The binder covers a surface of ribosome-binding factor A, from the FCB group of bacteria, where a helix lies beside the edge of a β-sheet. A 68-residue minibinder meets this surface with its first two helices. Every structure here is computed, and each shift in binding is a prediction, not a measurement.

Target sequence: MPSYRPESVGKAIQVALSEILHTETRDPGLSEVTITAVTMSRDLRTARVYISVMSGSVAQTEALERLMGAISFLRRALAQRVQLRHVPELVFAWDDSITQGARIEQLLNNLNT

Starting binder: QSREEKRRALLIELNDLYTDYVEKNGGPSEEVKEMMKEVLKAFKDPDTSIEELKKRIEKFKEVIKENQ

Structure prediction before any mutation:
């Protein structure tokens, strides 16, 4: 039986999806996609999957389109790896933390001068 | 700001509309899913203008409202 806490389910899905993307896809457009977090809706029926793509808007669009086209495959593979009462719908959003990390490094560099 | 930054901001706006809709409704209708694909095709074309992308996002908002 899966955990009742959304954070625990989100972490399990993050690990499983990261493994699926790394080991079970051969799409080079997805090889540069990193899953950085997964948050669950309160009823556990939707998983918001945060992704990081280090390319421009066209490449980001392509990655999103490929992920959306793979949802059925990803949900089936997820069902094989995580014990869930029901497999959630997957939606994808960009994680802005890499941009924030670059800002923090810039601030730290300014302080060292 | 730069054209690329404006395009990225619009792509994020589009995706936020879609993901919020899916979360509220427990999944996309076929009409919303097909419209999302159409707008993404426009974003994949690097020559699509900012104004055209904005128009498509506004139409997407109308489709979402019709499918709530």

Each variant is built on, and compared with, the baseline, meaning the best design so far.

## Position 12

Q: Binder I12, in helix 1, only grazes target W94. What happens with I to H at position 12?

A: The variant is predicted to bind more tightly and becomes the baseline. H12 rests against target W94 and hydrogen-bonds to target Q60. Its flat, polar ring probably suits a spot with both an aromatic and an amide neighbour.

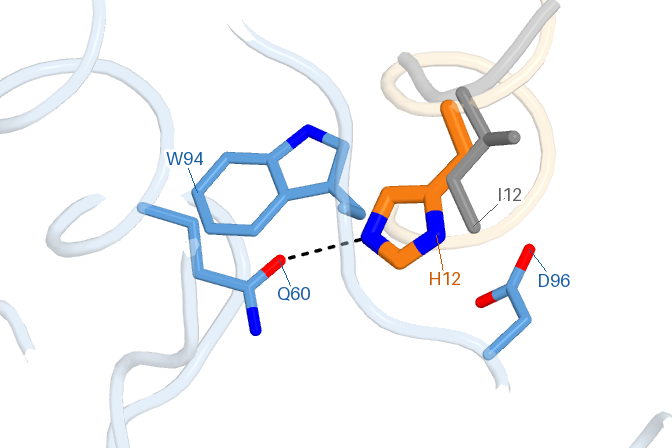
I to H at position 12 near target Q60, W94 and D96, with the old side chain gray, the new one orange and target residues blue. These views use one predicted model apiece and draw its polar contacts as dashes; only those that persist from model to model count as bonds in the text.

## Positions 28 and 44

Q: Binder loop residue P28 brushes target E89. K44, in helix 2, lies against target T61 and E62 and forms a salt bridge with E65. What follows from P to N at position 28 with K to N at position 44?

A: Predicted binding is weaker, so the baseline stays. N28 has no lasting target contact, while N44 keeps target T61 and hydrogen-bonds to E65. Losing the charge pair may be the cost, though the two changes are not separated.

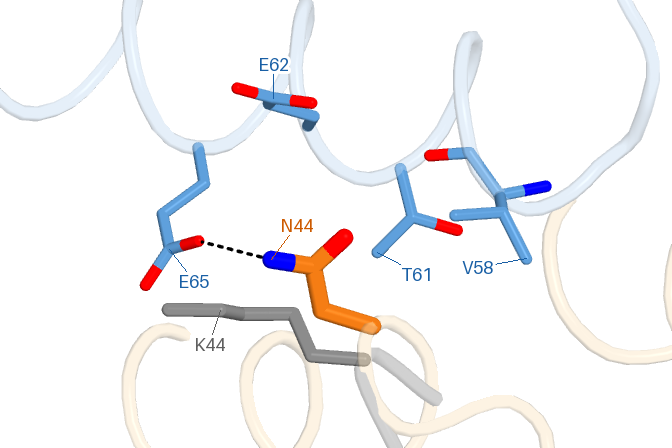
K to N at position 44, with target V58, T61, E62 and E65.

## Positions 11 and 46

Q: Binder L11, in helix 1, sits against target Q60 and T61, and loop residue P46 lightly touches target V58. How does L to W at position 11 fare alongside P to Q at position 46?

A: The predicted effect is strongly negative, and both changes are dropped. The binder cannot be placed reliably on the target. Tryptophan may be too bulky here, but a role for the loop change cannot be excluded.

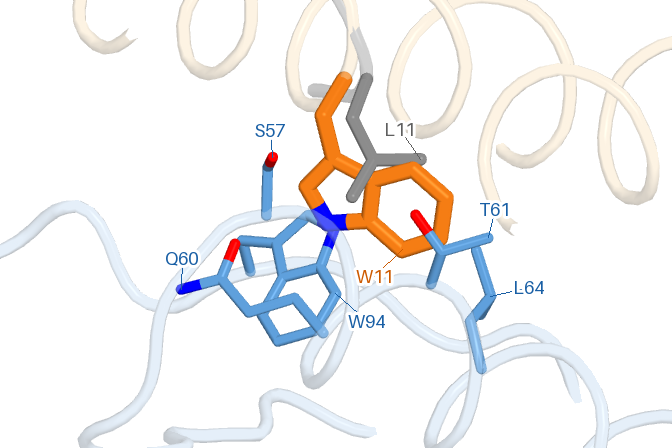
L to W at position 11, laid onto the baseline's pose, with target S57, Q60, T61, L64 and W94.

## Positions 19 and 46

Q: Binder T19, in helix 1, contacts target V91, and P46 skims target V58. What about T to I at position 19 with P to E at position 46?

A: Predicted binding is improved, and both changes enter the baseline. I19 covers target V91 and A93, and E46 settles against target V58. Binder E5 gains a salt bridge to target R103, while binder D20 loses one to target R48. Isoleucine plausibly suits the nonpolar strand surface, but neither change can be credited alone.

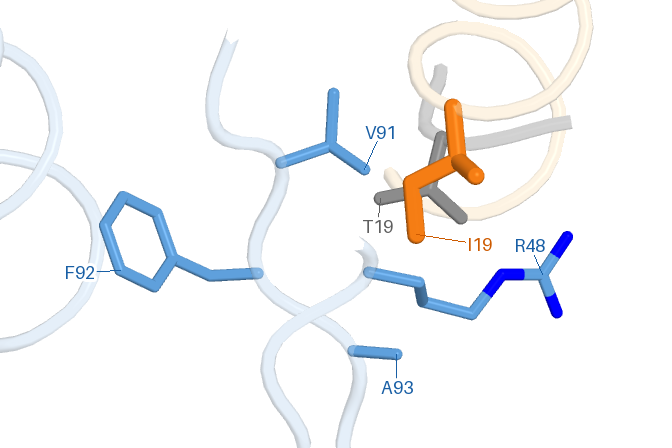
T to I at position 19, with target R48, V91, F92 and A93.

## Position 5

Q: Binder E5, in helix 1, now pairs with target R103. What does E to Q at position 5 do?

A: Predicted binding is essentially unchanged, and E5 stays. Q5 makes no persistent target contact, which suggests that the salt bridge contributes little.

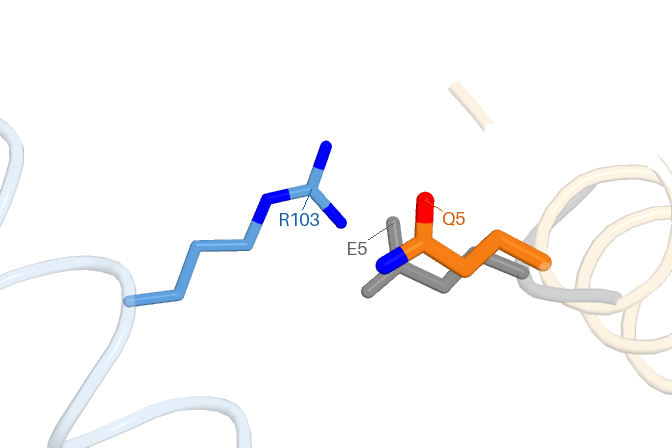
E to Q at position 5, with target R103.

## Position 40

Q: Binder L40, in helix 2, nestles against target T61, L64 and E65. What is the effect of L to Q at position 40?

A: Predicted affinity is far lower, so L40 remains. No dependable arrangement of the complex emerges. A polar amide is probably costly to bury where leucine meets target L64.

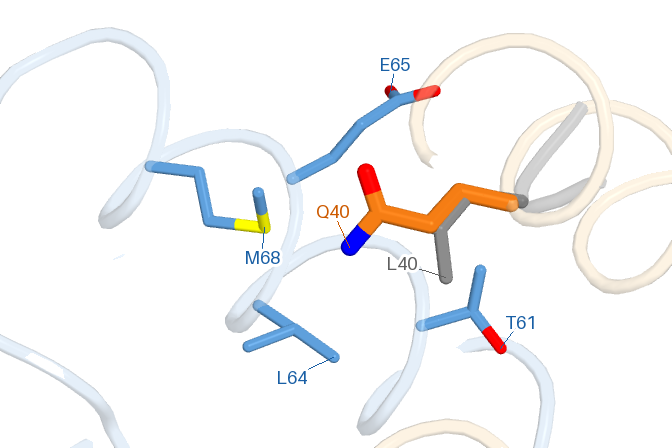
L to Q at position 40, laid onto the baseline's pose, with target T61, L64, E65 and M68.

## Positions 28 and 37

Q: Binder P28 just reaches target E89, and K37, in helix 2, has no regular target partner. What comes of P to E at position 28 with K to R at position 37?

A: Predicted affinity is about the same, and neither change is kept. Neither new side chain engages the target, which likely explains the result. Elsewhere, binder E4 gains contact with target G56, and binder E23 loses target T46.

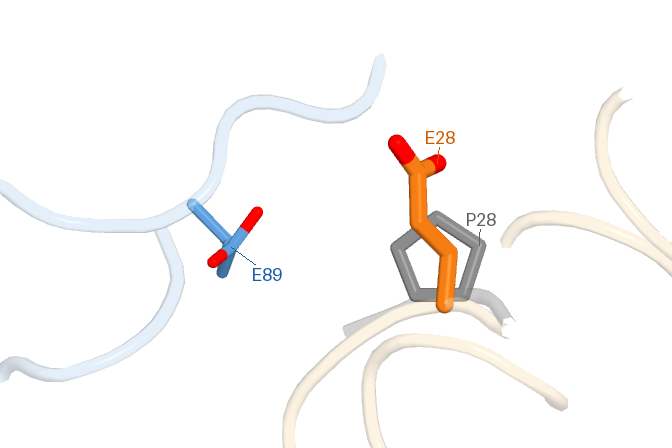
P to E at position 28, with target E89.

## Position 23

Q: Binder E23, in helix 1, touches target T46 and forms a salt bridge with target R48. How does E to K at position 23 turn out?

A: This variant is predicted to bind much more weakly and is set aside. K23 finds no stable partner, and binder E5 loses its bridge to target R103. Lysine probably turns the attraction to target R48 into repulsion.

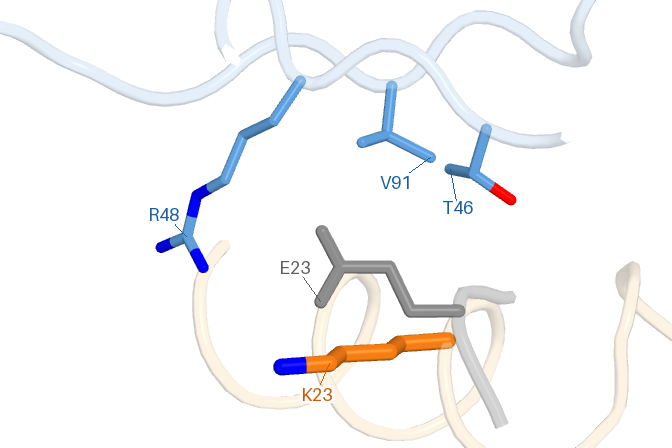
E to K at position 23, with target T46, R48 and V91.

## Position 33

Q: Binder K33, in helix 2, makes no consistent target contact. What happens with K to Y at position 33?

A: Predicted binding is stronger, making this the baseline. Y33 lies against target M68 and hydrogen-bonds to its backbone, though the bridge from binder E5 to target R103 disappears. Tyrosine likely helps by offering both a ring for the methionine and a hydroxyl for the main chain.

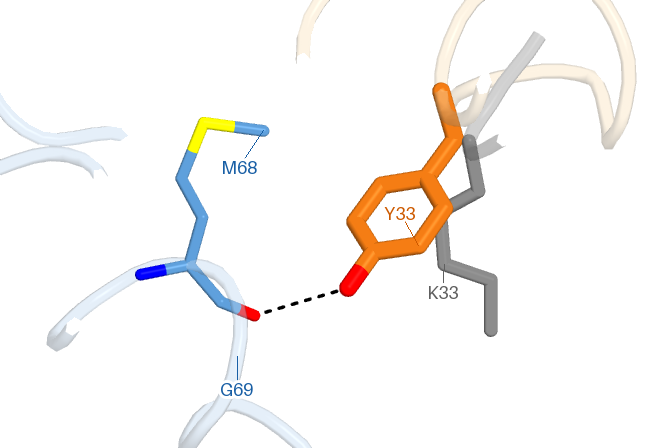
K to Y at position 33, with target M68 and G69.

## Position 8

Q: Binder R8, in helix 1, makes glancing contact with target G56, S57 and Q60. What does R to L at position 8 bring?

A: The predicted effect is neutral, and R8 is retained. L8 rests on target S57 and Q60, and binder E4 also leans on that serine. These polar neighbours may offer leucine little reward.

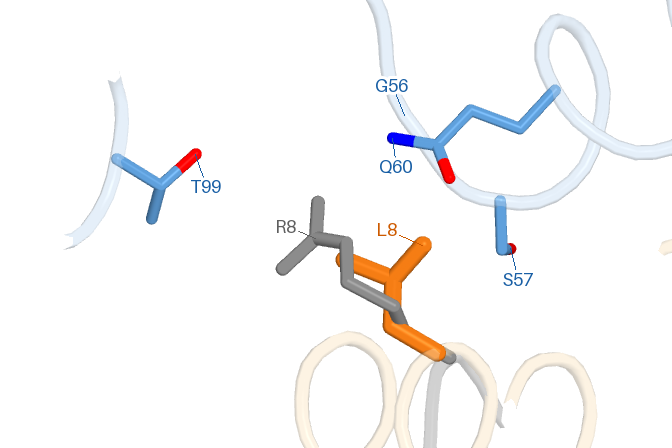
R to L at position 8, with target G56, S57, Q60 and T99.

## Position 37

Q: Binder K37 still has no settled target partner. What about K to M at position 37?

A: Predicted affinity is higher, and M37 joins the baseline. It lies against target E65 and M68. A flexible, uncharged chain apparently extends the nonpolar cover in a way that lysine and arginine do not.

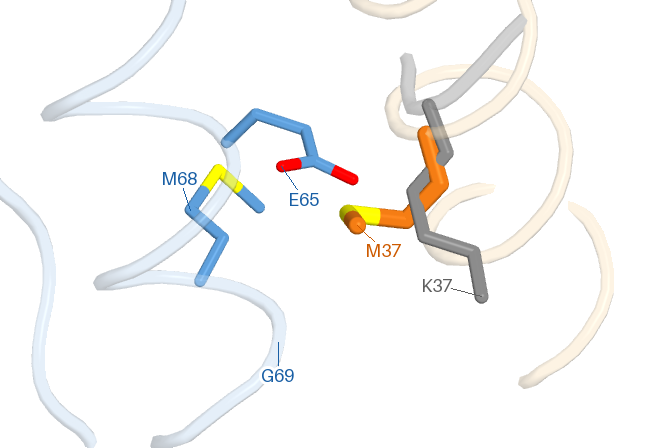
K to M at position 37, with target E65, M68 and G69.

## Position 4

Q: Binder E4, in helix 1, touches target S57 and hydrogen-bonds to its backbone. What follows from E to D at position 4?

A: Predicted binding holds steady, and the baseline keeps E4. The shorter D4 only brushes target S57, so the hydrogen bond seems dispensable.

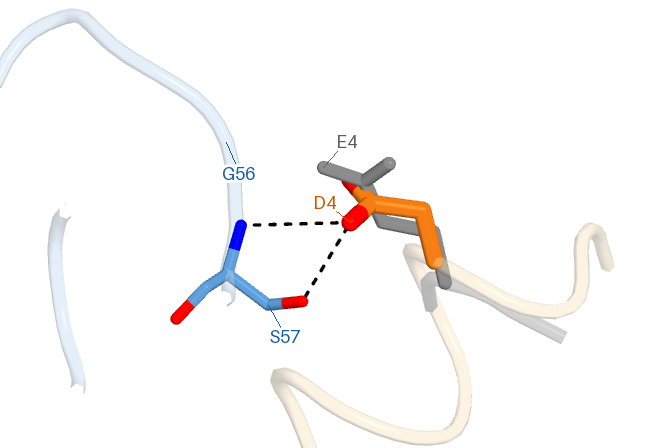
E to D at position 4, with target G56 and S57.

## Position 45

Q: Binder loop residue D45 has no sustained target contact. How does D to N at position 45 fare?

A: The predicted effect is negligible, and D45 stays. N45 is also free of the target, so its charge probably matters little. Binder L11 loses contact with target W94, at no evident cost.

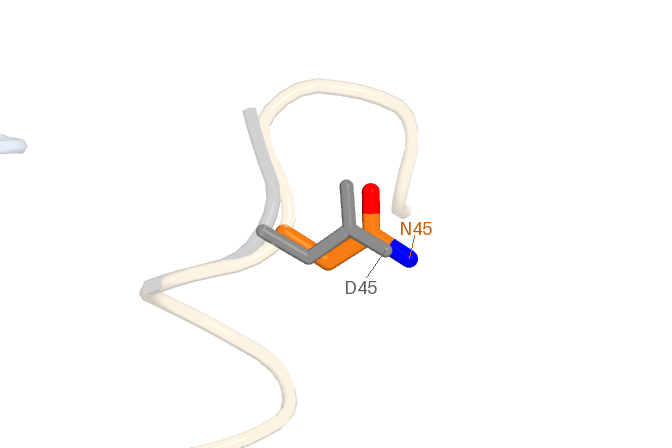
D to N at position 45, with no target residue close enough to be drawn.

## Position 36

Q: Binder M36, in helix 2, rests against target M68. What does M to F at position 36 do?

A: Predicted binding is about level, so M36 is kept. F36 also meets target M68, and binder Y18 gains target V91. However, binder E4 loses its backbone bond to target S57, binder L11 loses target W94, and binder F43 loses target T61. The ring seems to redistribute contacts without net benefit.

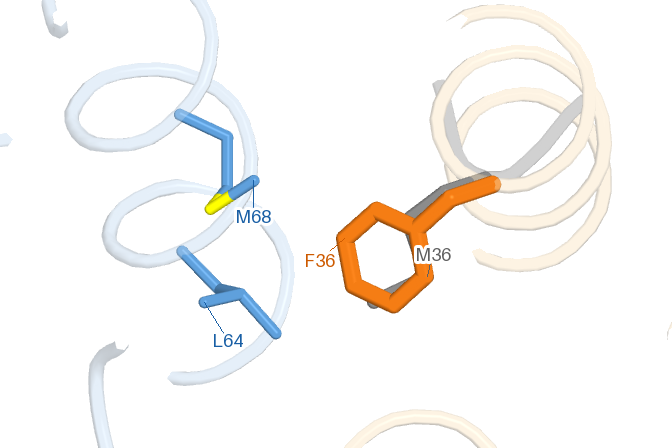
M to F at position 36, with target L64 and M68.

## Position 11

Q: Binder L11 now contacts target Q60, T61 and W94. What is the effect of L to F at position 11?

A: Predicted affinity hardly moves, and L11 remains. F11 keeps those partners and adds target L64, while binder E4 loses its backbone bond to target S57 and binder F43 loses target T61. The site apparently has room for a phenyl ring, with gains and losses perhaps cancelling.

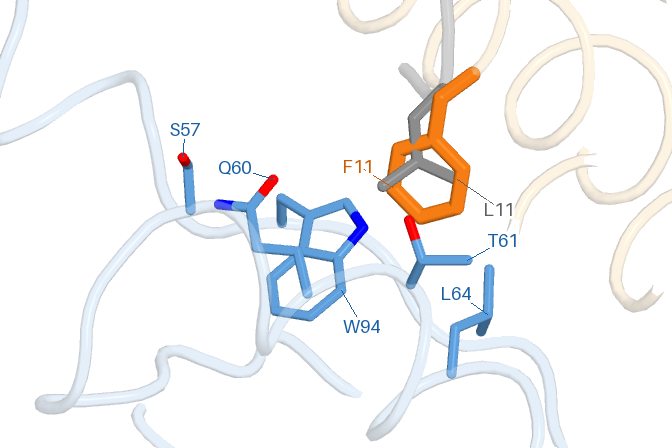
L to F at position 11, with target S57, Q60, T61, L64 and W94.

## Position 44

Q: Binder K44 lies against target T61 and pairs with target E65. What comes of K to E at position 44?

A: Predicted binding is sharply reduced, and the change is rejected. The binder's placement becomes uncertain. Glutamate probably repels target E65 and nearby E62, which fits the milder setback for the variant carrying neutral asparagine.

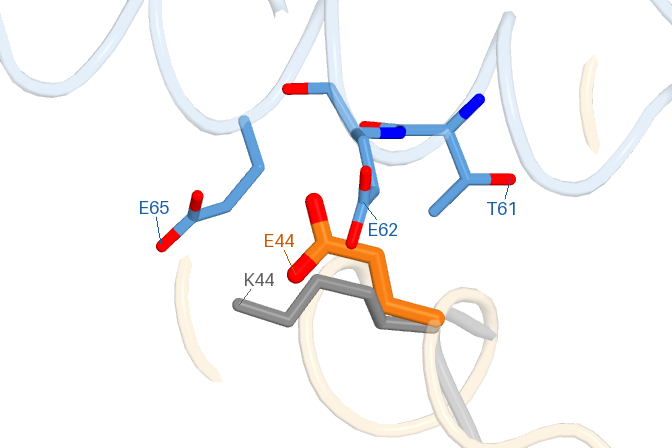
K to E at position 44, laid onto the baseline's pose, with target T61, E62 and E65.

## The resulting design

The best design carries H12, I19, Y33, M37 and E46. It is predicted to bind much more tightly than the starting binder, with a confidently modelled interface.

Final binder: QSREEKRRALLHELNDLYIDYVEKNGGPSEEVYEMMMEVLKAFKDEDTSIEELKKRIEKFKEVIKENQ

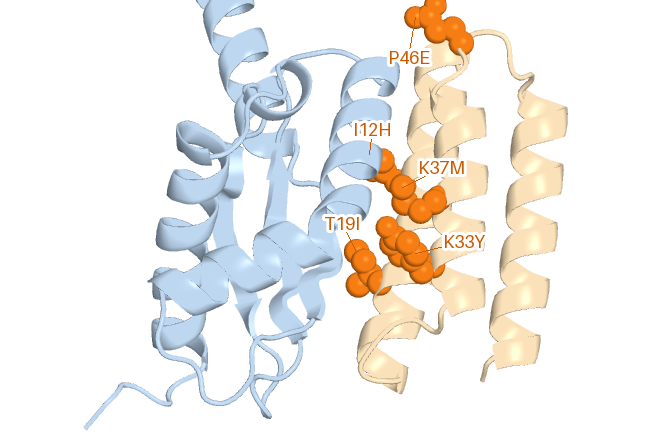
The whole final complex, with the target pale blue, the binder pale orange and side chains that differ from the start as orange spheres.

## What this target wants

The predictions favor nonpolar cover along the target's helix: binder L40 against target L64, and binder Y18, Y33, M36 and M37 around target M68, with Y33 also bonding to its backbone. Phenylalanine is tolerated at binder positions 11 and 36, without gain.

Toward the sheet, they favor binder H12, with its polar ring between target Q60 and W94. Binder I19 over target V91 and A93 is favored together with binder E46 beside target V58. Binder N15 bonds to the backbone of target F92, though no variant tests it.

Charge appears to matter most where binder E23 meets target R48 and binder K44 meets target E65, while binder positions 4, 5, 8 and 45 accept the changes tried. The predictions argue against reversing the charge at position 23 or 44, against polar glutamine at position 40 and, less certainly, against tryptophan at position 11.